Changing a minibinder against a maleylpyruvate isomerase domain protein

The target is a mycothiol-dependent maleylpyruvate isomerase metal-binding domain-containing protein from Chloroflexota.

Target sequence: MNMETVVEMIRMDRVEWDLLTGILDDHPHHNLHGSGSPWTSRDVYAHLARWISYSNNDMEACCAGREISPPIENIEEMNSGWHQEDSRMTLAEARQKAHDAFNRRILIIQSIRPDRWNKDLEKIARYDGVGHLSAHRSYINI

Starting minibinder, 74 residues: MKSFFYFPIDDEEDLKDFKYFLKSRPPFPKKFIKKIKNITGDPDDDFKTILERIQKVFASFGGFELIFTVKDEE

The predicted pose of the binder on its target:
């Protein structure tokens, strides 16, 4: 990716982050999951913190020449495990963790030299950007 | 309340990674994932036609707009 594309990716990520977190903060107790078990803003924040941190770690590994995470065999099991592990987390804690993960994401992306970008690194960076964030915003039942 | 989904898809390898992404990060219902899987399994369609069908499924599912990065070769 060239510098203009990286700047535009960050811009779109921030816009979508602001839209999503605005809705989550305005409607903390609504059912925000349209396909199954009801989620609150706490659940969405905790879930995002987990996935954004996951891709952050893979971006850092890729840049360092280390192996990235292997393909996940059972995604539903991973999501359910995290959901259970995070069940005692408060909304405030989940929100803070999600913002910390997002801010770290931006710092990592900004630290990548333009000549180090390749398609694999671009895919990892985009996994938990606009596409993931907008998917959650589209399922908010308001 | 317009939503969009952004992923760089230039070739079949990118499409394979996109399918993996949909399975790994979803709030997406199983019915939605099944529809995408059926579309991407058709060997007779060209790449552009496959992307257009995926976009139609996104639009029908809840007003998603799928934004593909259409890259000119540089």
């Amino acid at each position: 990716m060239n510098m203009e594309t990286v700047v535009e990716m960050i811009r779109m990520d921030r816009v979508e982050w602001d839209l999503l977190t605005g809705i989550l903060d305005d409607h903390p107790h609504h059912n925000l999951h349209g396909s199954g078990s009801p989620w609150t803003s706490r659940d969405v924040y905790a879930h995002l913190a987990r996935w954004i941190s996951y891709s952050n770690n893979d971006m850092e590994a890729c840049c360092a020449g280390r192996e990235i995470s292997p393909p996940i065999e059972n995604i539903e099991e991973m999501n359910s495990g995290w959901h259970q592990e995070d069940s005692r987390m408060t909304l405030a804690e989940a929100r803070q963790k999600a913002h910390d993960a997002f801010n770290r994401r931006i710092l990592i992306i900004q630290s990548i030299r333009p000549d180090r970008w390749n398609k694999d690194l671009e895919k990892i960076a985009r996994y938990d950007g606009v596409g993931h964030l907008s998917a959650h915003r589209s399922y908010i039942n308001i | 309340m317009k939503s969009f989904f952004y992923f760089p898809i230039d070739d079949e390898e990118d499409l394979k990674d996109f399918k993996y992404f949909l399975k790994s990060r979803p709030p997406f219902p199983k019915k939605f994932i099944k529809k995408i899987k059926n579309i991407t399994g058709d060997p007779d369609d060209d790449f552009k036609t496959i992307l257009e069908r995926i976009q139609k499924v996104f639009a029908s599912f809840g007003g998603f707009e799928l934004i593909f990065t259409v890259k000119d070769e540089e």

Every structure and binding outcome here comes from computation, and none has been measured.

1. Is binding predicted to be tighter or looser after the binder changes F28L and K30Y? Result: Looser. The mutant trades an aromatic loop residue for leucine and a lysine in helix 2 for tyrosine. Neither it nor the starting design can be placed reliably on the target, so contacts cannot explain the drop. The starting design remains the reference, meaning the best design so far and the parent of the next mutant.

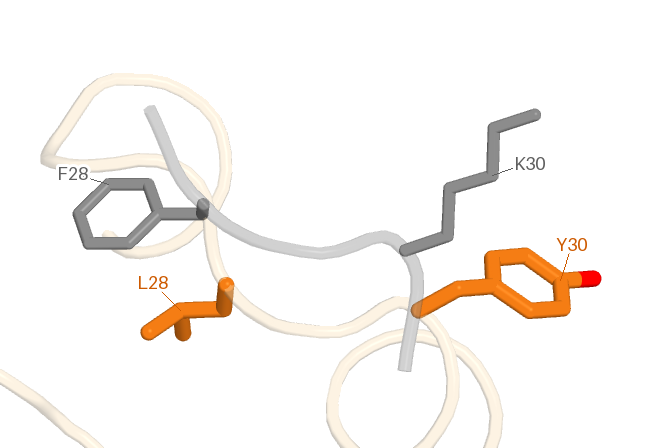
F28L and K30Y, with the old binder laid onto the new pose, old side chains in gray and new ones in orange; target residues, blue in these close-ups, are too distant to appear here. Only one of the repeated predictions is pictured each time, with dashes for its possible hydrogen bonds; the text counts only contacts that most of the models share.

2. Does the F61V change make this a weaker binder in the predictions? Result: Not weaker, just about equivalent. Valine puts a small, branched side chain in place of a ring in a binder loop. The binder's position on the target is uncertain with either residue, and the change is not kept.

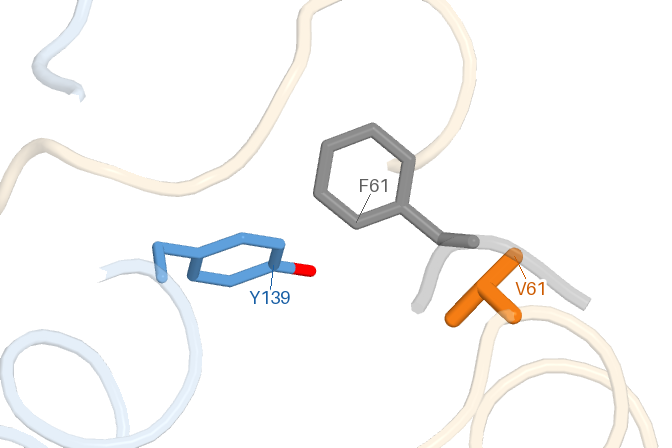
The binder's F61V change beside target Y139.

3. Compare the R25P mutant with the reference: which is expected to bind more tightly? Result: The reference. Proline removes a positive charge and restricts the backbone of a binder loop. Either effect could matter, but without a trustworthy complex for either design, the cause stays open.

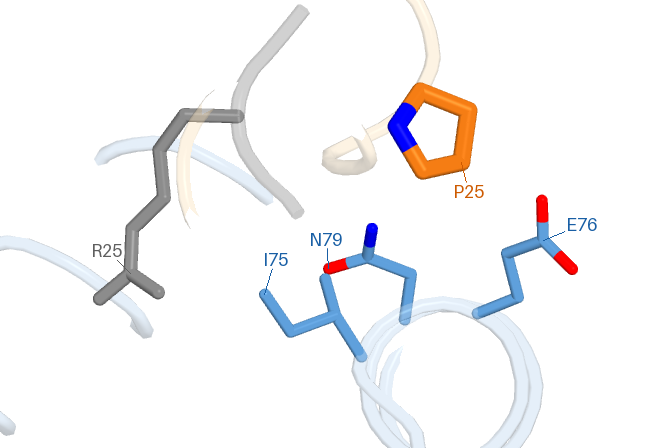
R25P with target I75, E76 and N79, the old binder laid onto the new pose.

4. Tighter or looser predicted binding after D17Q? Result: Looser. An acidic side chain in the binder's helix 1 becomes a longer, neutral amide. There is still no dependable binding arrangement to interpret, and the aspartate stays.

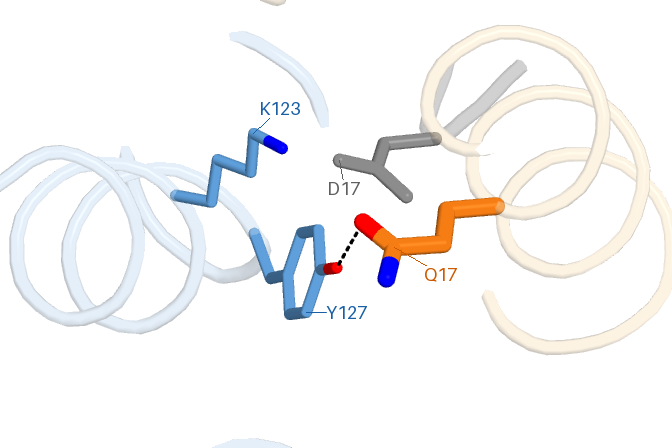
The binder's D17Q change with target K123 and Y127.

5. Might Y6E weaken the computed binding? Result: Not weaker; stronger, in fact. With tyrosine at this position in strand 1, the binder has no well-defined place on the target. With glutamate it settles into one, where binder E6 lies against target R126 and forms a salt bridge, a close pairing of opposite charges. Tyrosine cannot supply that negative charge, so the pairing plausibly helps locate the strand. Y6E is carried forward in the new reference.

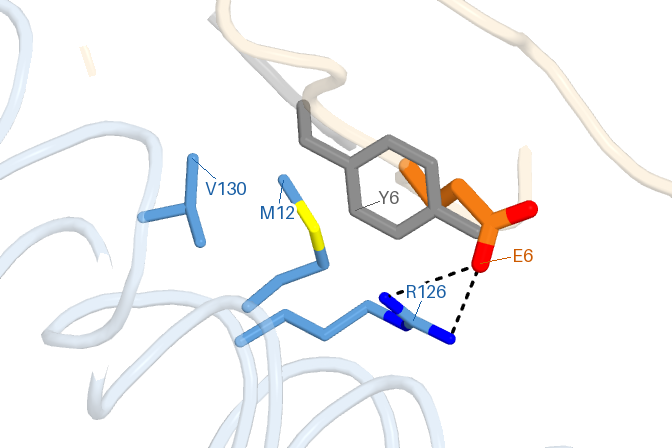
The binder's Y6E change with target M12, R126 and V130.

6. Which is modelled to bind more tightly, the mutant with P29M and F61N or the reference? Result: Neither; they look equivalent. In the reference, binder loop residues P29 and F61 both rest on target Y139. In the mutant, M29 meets target A135 instead, and N61 makes no consistent contact. Nearby, binder F28 picks up target H33 and H136, while binder P27 loses target A135. The gains may simply offset the losses, and neither change is kept.

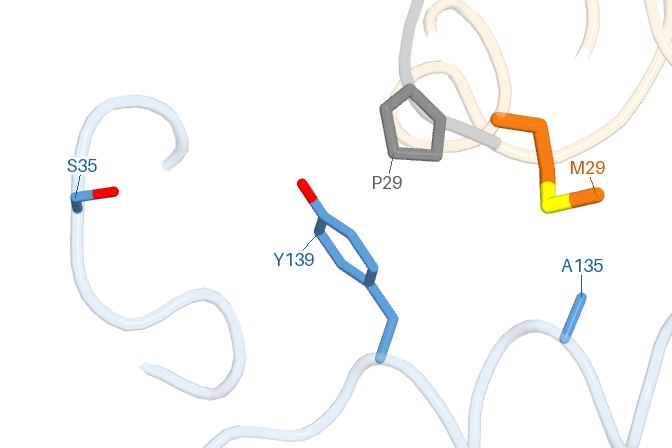
The binder's P29M change with target S35, A135 and Y139.

7. Do F21V and F61L together tighten or loosen predicted binding? Result: They loosen it greatly. Binder F21, in helix 1, normally packs against target Y127, G131 and H132, while binder F61 touches target Y139. With both rings replaced by smaller aliphatic groups, the binder no longer docks convincingly. Since position 61 has already lost its ring twice at no clear cost, F21V is the likelier cause, though it is not tested alone.

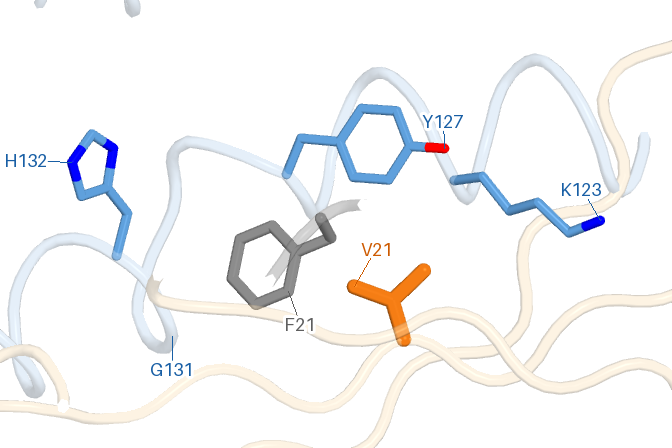
F21V with target K123, Y127, G131 and H132, the mutant laid onto the earlier design's pose.

8. Would R25E with E73D be expected to make a weaker binder? Result: Yes, a far weaker one. In the reference, binder R25 forms a salt bridge with target D128, lies against target W51, Y127 and H132, and hydrogen bonds through its backbone to target H47 and H132. Binder E73, in a loop near the end of the chain, has no lasting contact. The mutant cannot be placed with confidence. Bringing a negative charge toward target D128 is the natural suspect, although the two changes are not separated.

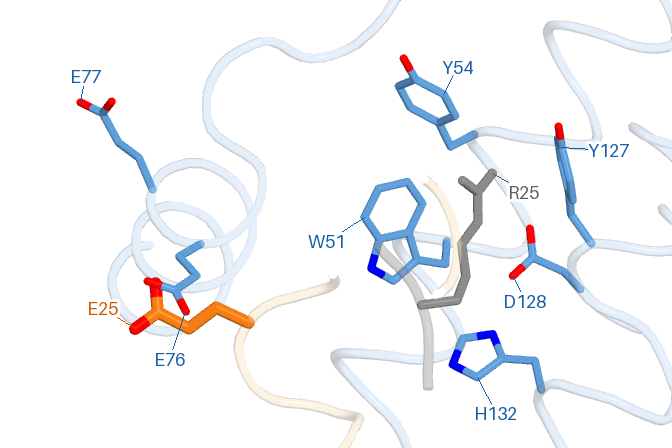
R25E with target residues including W51, Y127, D128 and H132, the mutant laid onto the earlier design's pose.

9. Set the P8K mutant beside the reference: which has the tighter predicted binding? Result: The reference does. Binder P8, in strand 1, nestles against target K119, E122 and K123, and the complex becomes uncertain once lysine replaces it. A long, positive side chain may sit poorly beside those target lysines, or the strand may depend on proline's compact, rigid shape.

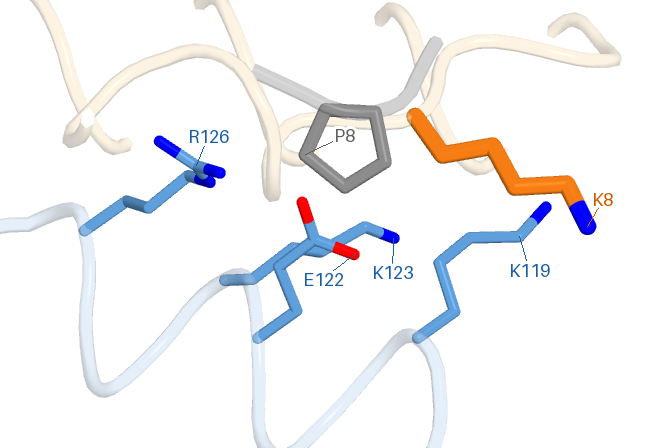
P8K with target K119, E122, K123 and R126, the mutant laid onto the earlier design's pose.

10. Tighter or looser modelled binding after D14E and F61Y? Result: Much looser. Binder D14, in helix 1, forms salt bridges with target K119 and K123 in the reference, and binder F61 leans on target Y139. Both changes look mild, adding one methylene group to the acid and one hydroxyl to the ring, yet the mutant has no reliable placement. The salt bridges may need aspartate's shorter reach, or the hydroxyl may fit badly. This pair cannot tell us which.

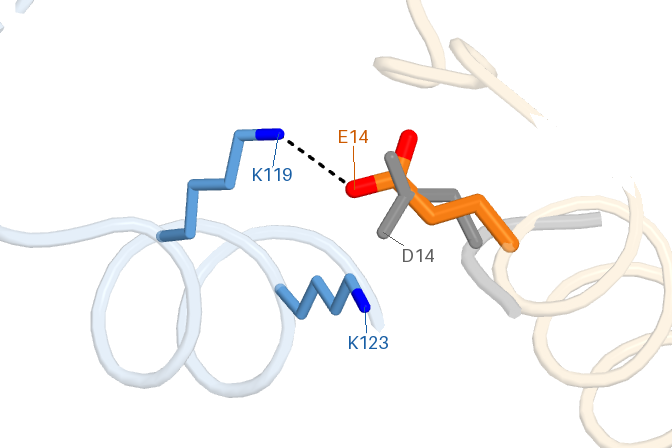
The binder's D14E change with target K119 and K123.

11. Does F7W leave the binder with a weaker predicted hold on the target? Result: No, a stronger one. This strand 1 position packs against target K123 and Y127 both before and after, and tryptophan's larger ring system may cover the lysine's hydrocarbon stem and the tyrosine more fully. Elsewhere, the backbone of binder G63 gains a hydrogen bond to target R137 as binder S3 loses one, and binder Y20 stops packing on target I72. F7W joins Y6E in the reference.

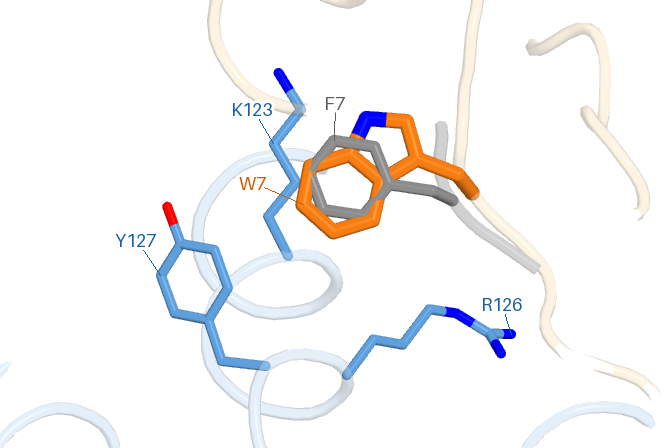
The binder's F7W change with target K123, R126 and Y127.

12. Between the reference and a mutant carrying P8L and R25L, which is computed to bind more tightly? Result: The reference, by a wide margin. There, binder P8 still sits on target K119, E122 and K123, and binder R25 pairs with target D128 among W51, Y127 and H132. With leucine at both positions, no clear complex emerges. Leucine offers neither proline's rigidity nor arginine's charge, so both changes could contribute.

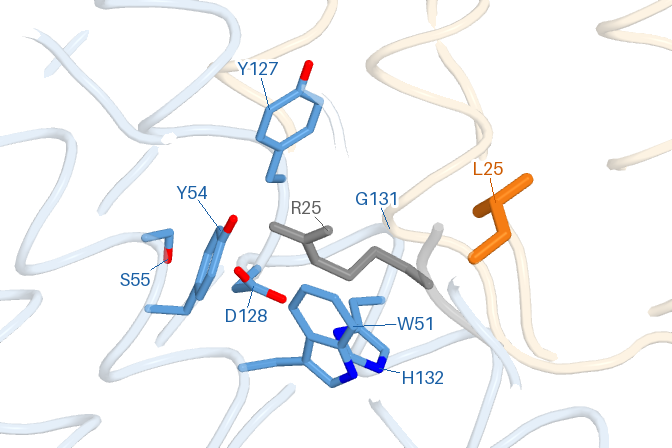
R25L with target residues including W51, Y127, D128 and H132, the mutant laid onto the earlier design's pose.

13. Should we expect tighter or looser binding after R25Q alone? Result: Far looser. Glutamine is polar and can form hydrogen bonds, but it is shorter than arginine and cannot make the salt bridge to target D128. The binder again loses its defined position, and this time the loss traces to position 25 alone. Together with the proline, glutamate and leucine mutants, this suggests that the site needs a long, positive side chain that can lie along the target's aromatic rings and reach the acid.

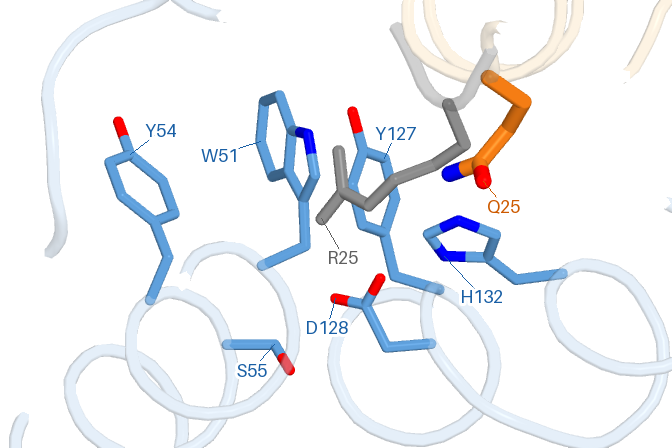
The binder's R25Q change with target W51, Y54, S55, Y127, D128 and H132.

14. Could P29T and F64I make this a weaker binder in the predictions? Result: Not weaker; far stronger, in fact. Binder P29 only packs against target Y139, whereas T29 keeps that contact and adds hydrogen bonds to it from both backbone and side chain. In another binder loop, I64 rests on target S134 as F64 did.

The interface also shifts. Binder F5 moves from target R126 to Y127, binder F21 leaves target G131 and gains K123 and I124, and binder Y20 loses a hydrogen bond to the backbone of target I72. Threonine has a hydroxyl and a backbone NH that proline lacks, which makes it an appealing explanation, but neither change is isolated. Both are carried forward.

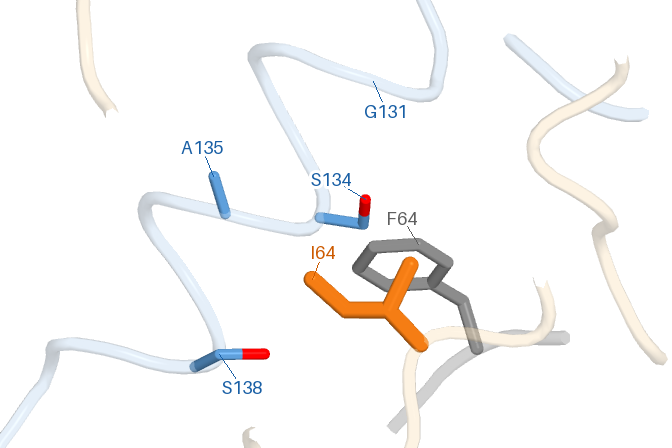
The binder's F64I change with target G131, S134, A135 and S138.

15. Compare the F5W mutant with the reference: which is predicted to hold the target more tightly? Result: The reference, by a long way. Binder F5, in strand 1, touches target Y127 and G131, while W5 keeps only G131. Binder F21 also loses target K123 and I124, and binder L22 loses target Y127. New contacts from binder Y20 and S24 around target I72 and I75 do not make up the difference. The bulkier ring probably nudges the binder out of its fit around target Y127.

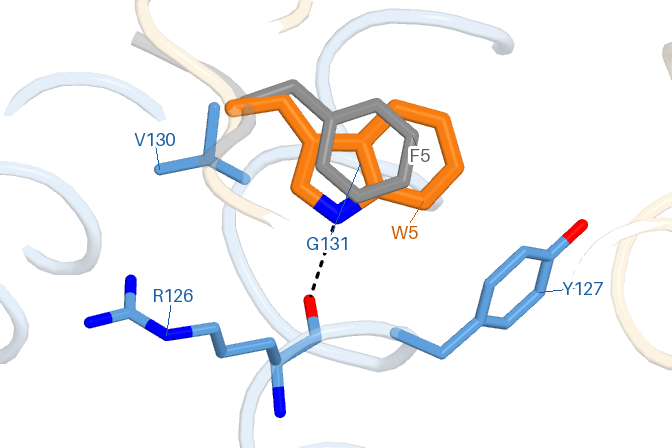
The binder's F5W change with target R126, Y127, V130 and G131.

16. Tighter or looser computed binding after F61E? Result: Looser. Binder F61 now packs against target S138 and Y139, and glutamate finds no stable partner. Binder F5, E6 and F21 lose packing on target Y127, R126 and K123 respectively, although binder Y20, F21 and S24 gain contacts with target I72, G131 and I75. Earlier mutants with valine or asparagine here come out about level, so losing the ring may not be the whole story. The charge may be unwelcome, or the ring may matter more in this version of the interface.

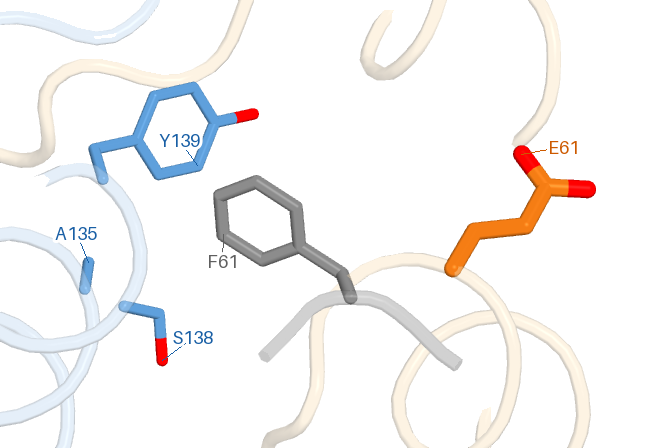
The binder's F61E change with target A135, S138 and Y139.

17. Is the mutant with F32L and A59E predicted to be a weaker binder? Result: Yes, a weaker binder. Binder position 32, in helix 2, only grazes target Y139 with either side chain, and position 59, in helix 3, has no regular contact before or after. Direct contacts therefore do not explain the result. An indirect shift is possible, since binder F5 loses target Y127 and binder F21 loses target K123, while binder S24 and R25 gain target I75 and H132. Neither change is kept.

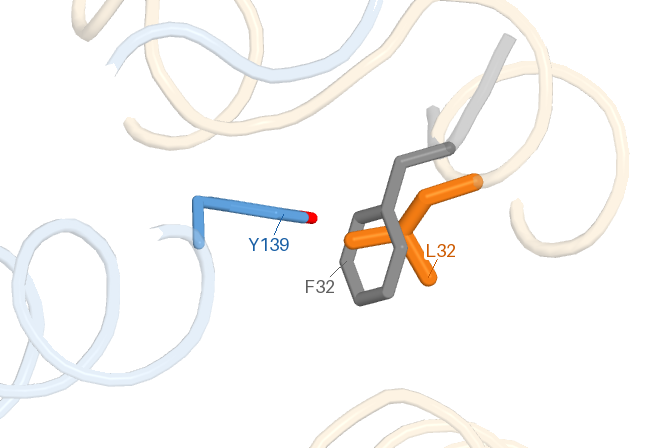
The binder's F32L change with target Y139.

The best design overall is mutant 14, which carries Y6E, F7W, P29T and F64I. It is predicted to bind far more tightly than the starting design, and its interface is modelled with confidence.

Final sequence: MKSFFEWPIDDEEDLKDFKYFLKSRPPFTKKFIKKIKNITGDPDDDFKTILERIQKVFASFGGIELIFTVKDEE

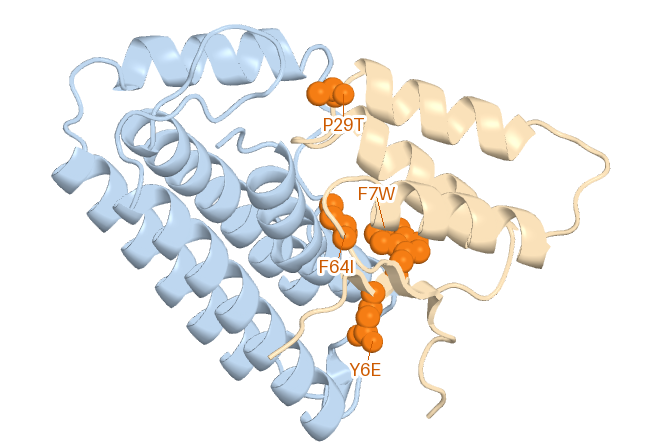
The whole final complex, with the target in pale blue, the binder in pale orange and the side chains that differ from the start as orange spheres.

So what does this target want from a binder? The predictions favor a close hydrophobic fit around target Y127, supplied by binder F5, W7, F21, L22 and F28. Size has to be judged position by position: tryptophan improves on phenylalanine at 7 but is much worse at 5. The ring at 21 also appears worth keeping, though that evidence comes from a double change.

Around that patch, the predictions favor complementary charges. The clearest cases are arginine at binder position 25, which pairs with target D58 and D128 in the final complex, and glutamate at 6, which pairs with target R126. Binder D10, D14 and D17 provide acids for the target's K119 and K123 patch, where the compact binder P8 also sits. Toward the end of the target chain, the favored combination is threonine at binder position 29, hydrogen bonded to target Y139, with isoleucine at 64 against target S134.

The predictions argue against replacing binder R25, enlarging F5, putting lysine at 8, exchanging D17 for glutamine or placing glutamate at 61. They also suggest care with changes that look conservative or lie away from the main contacts, since pairs of both kinds lower the predicted binding.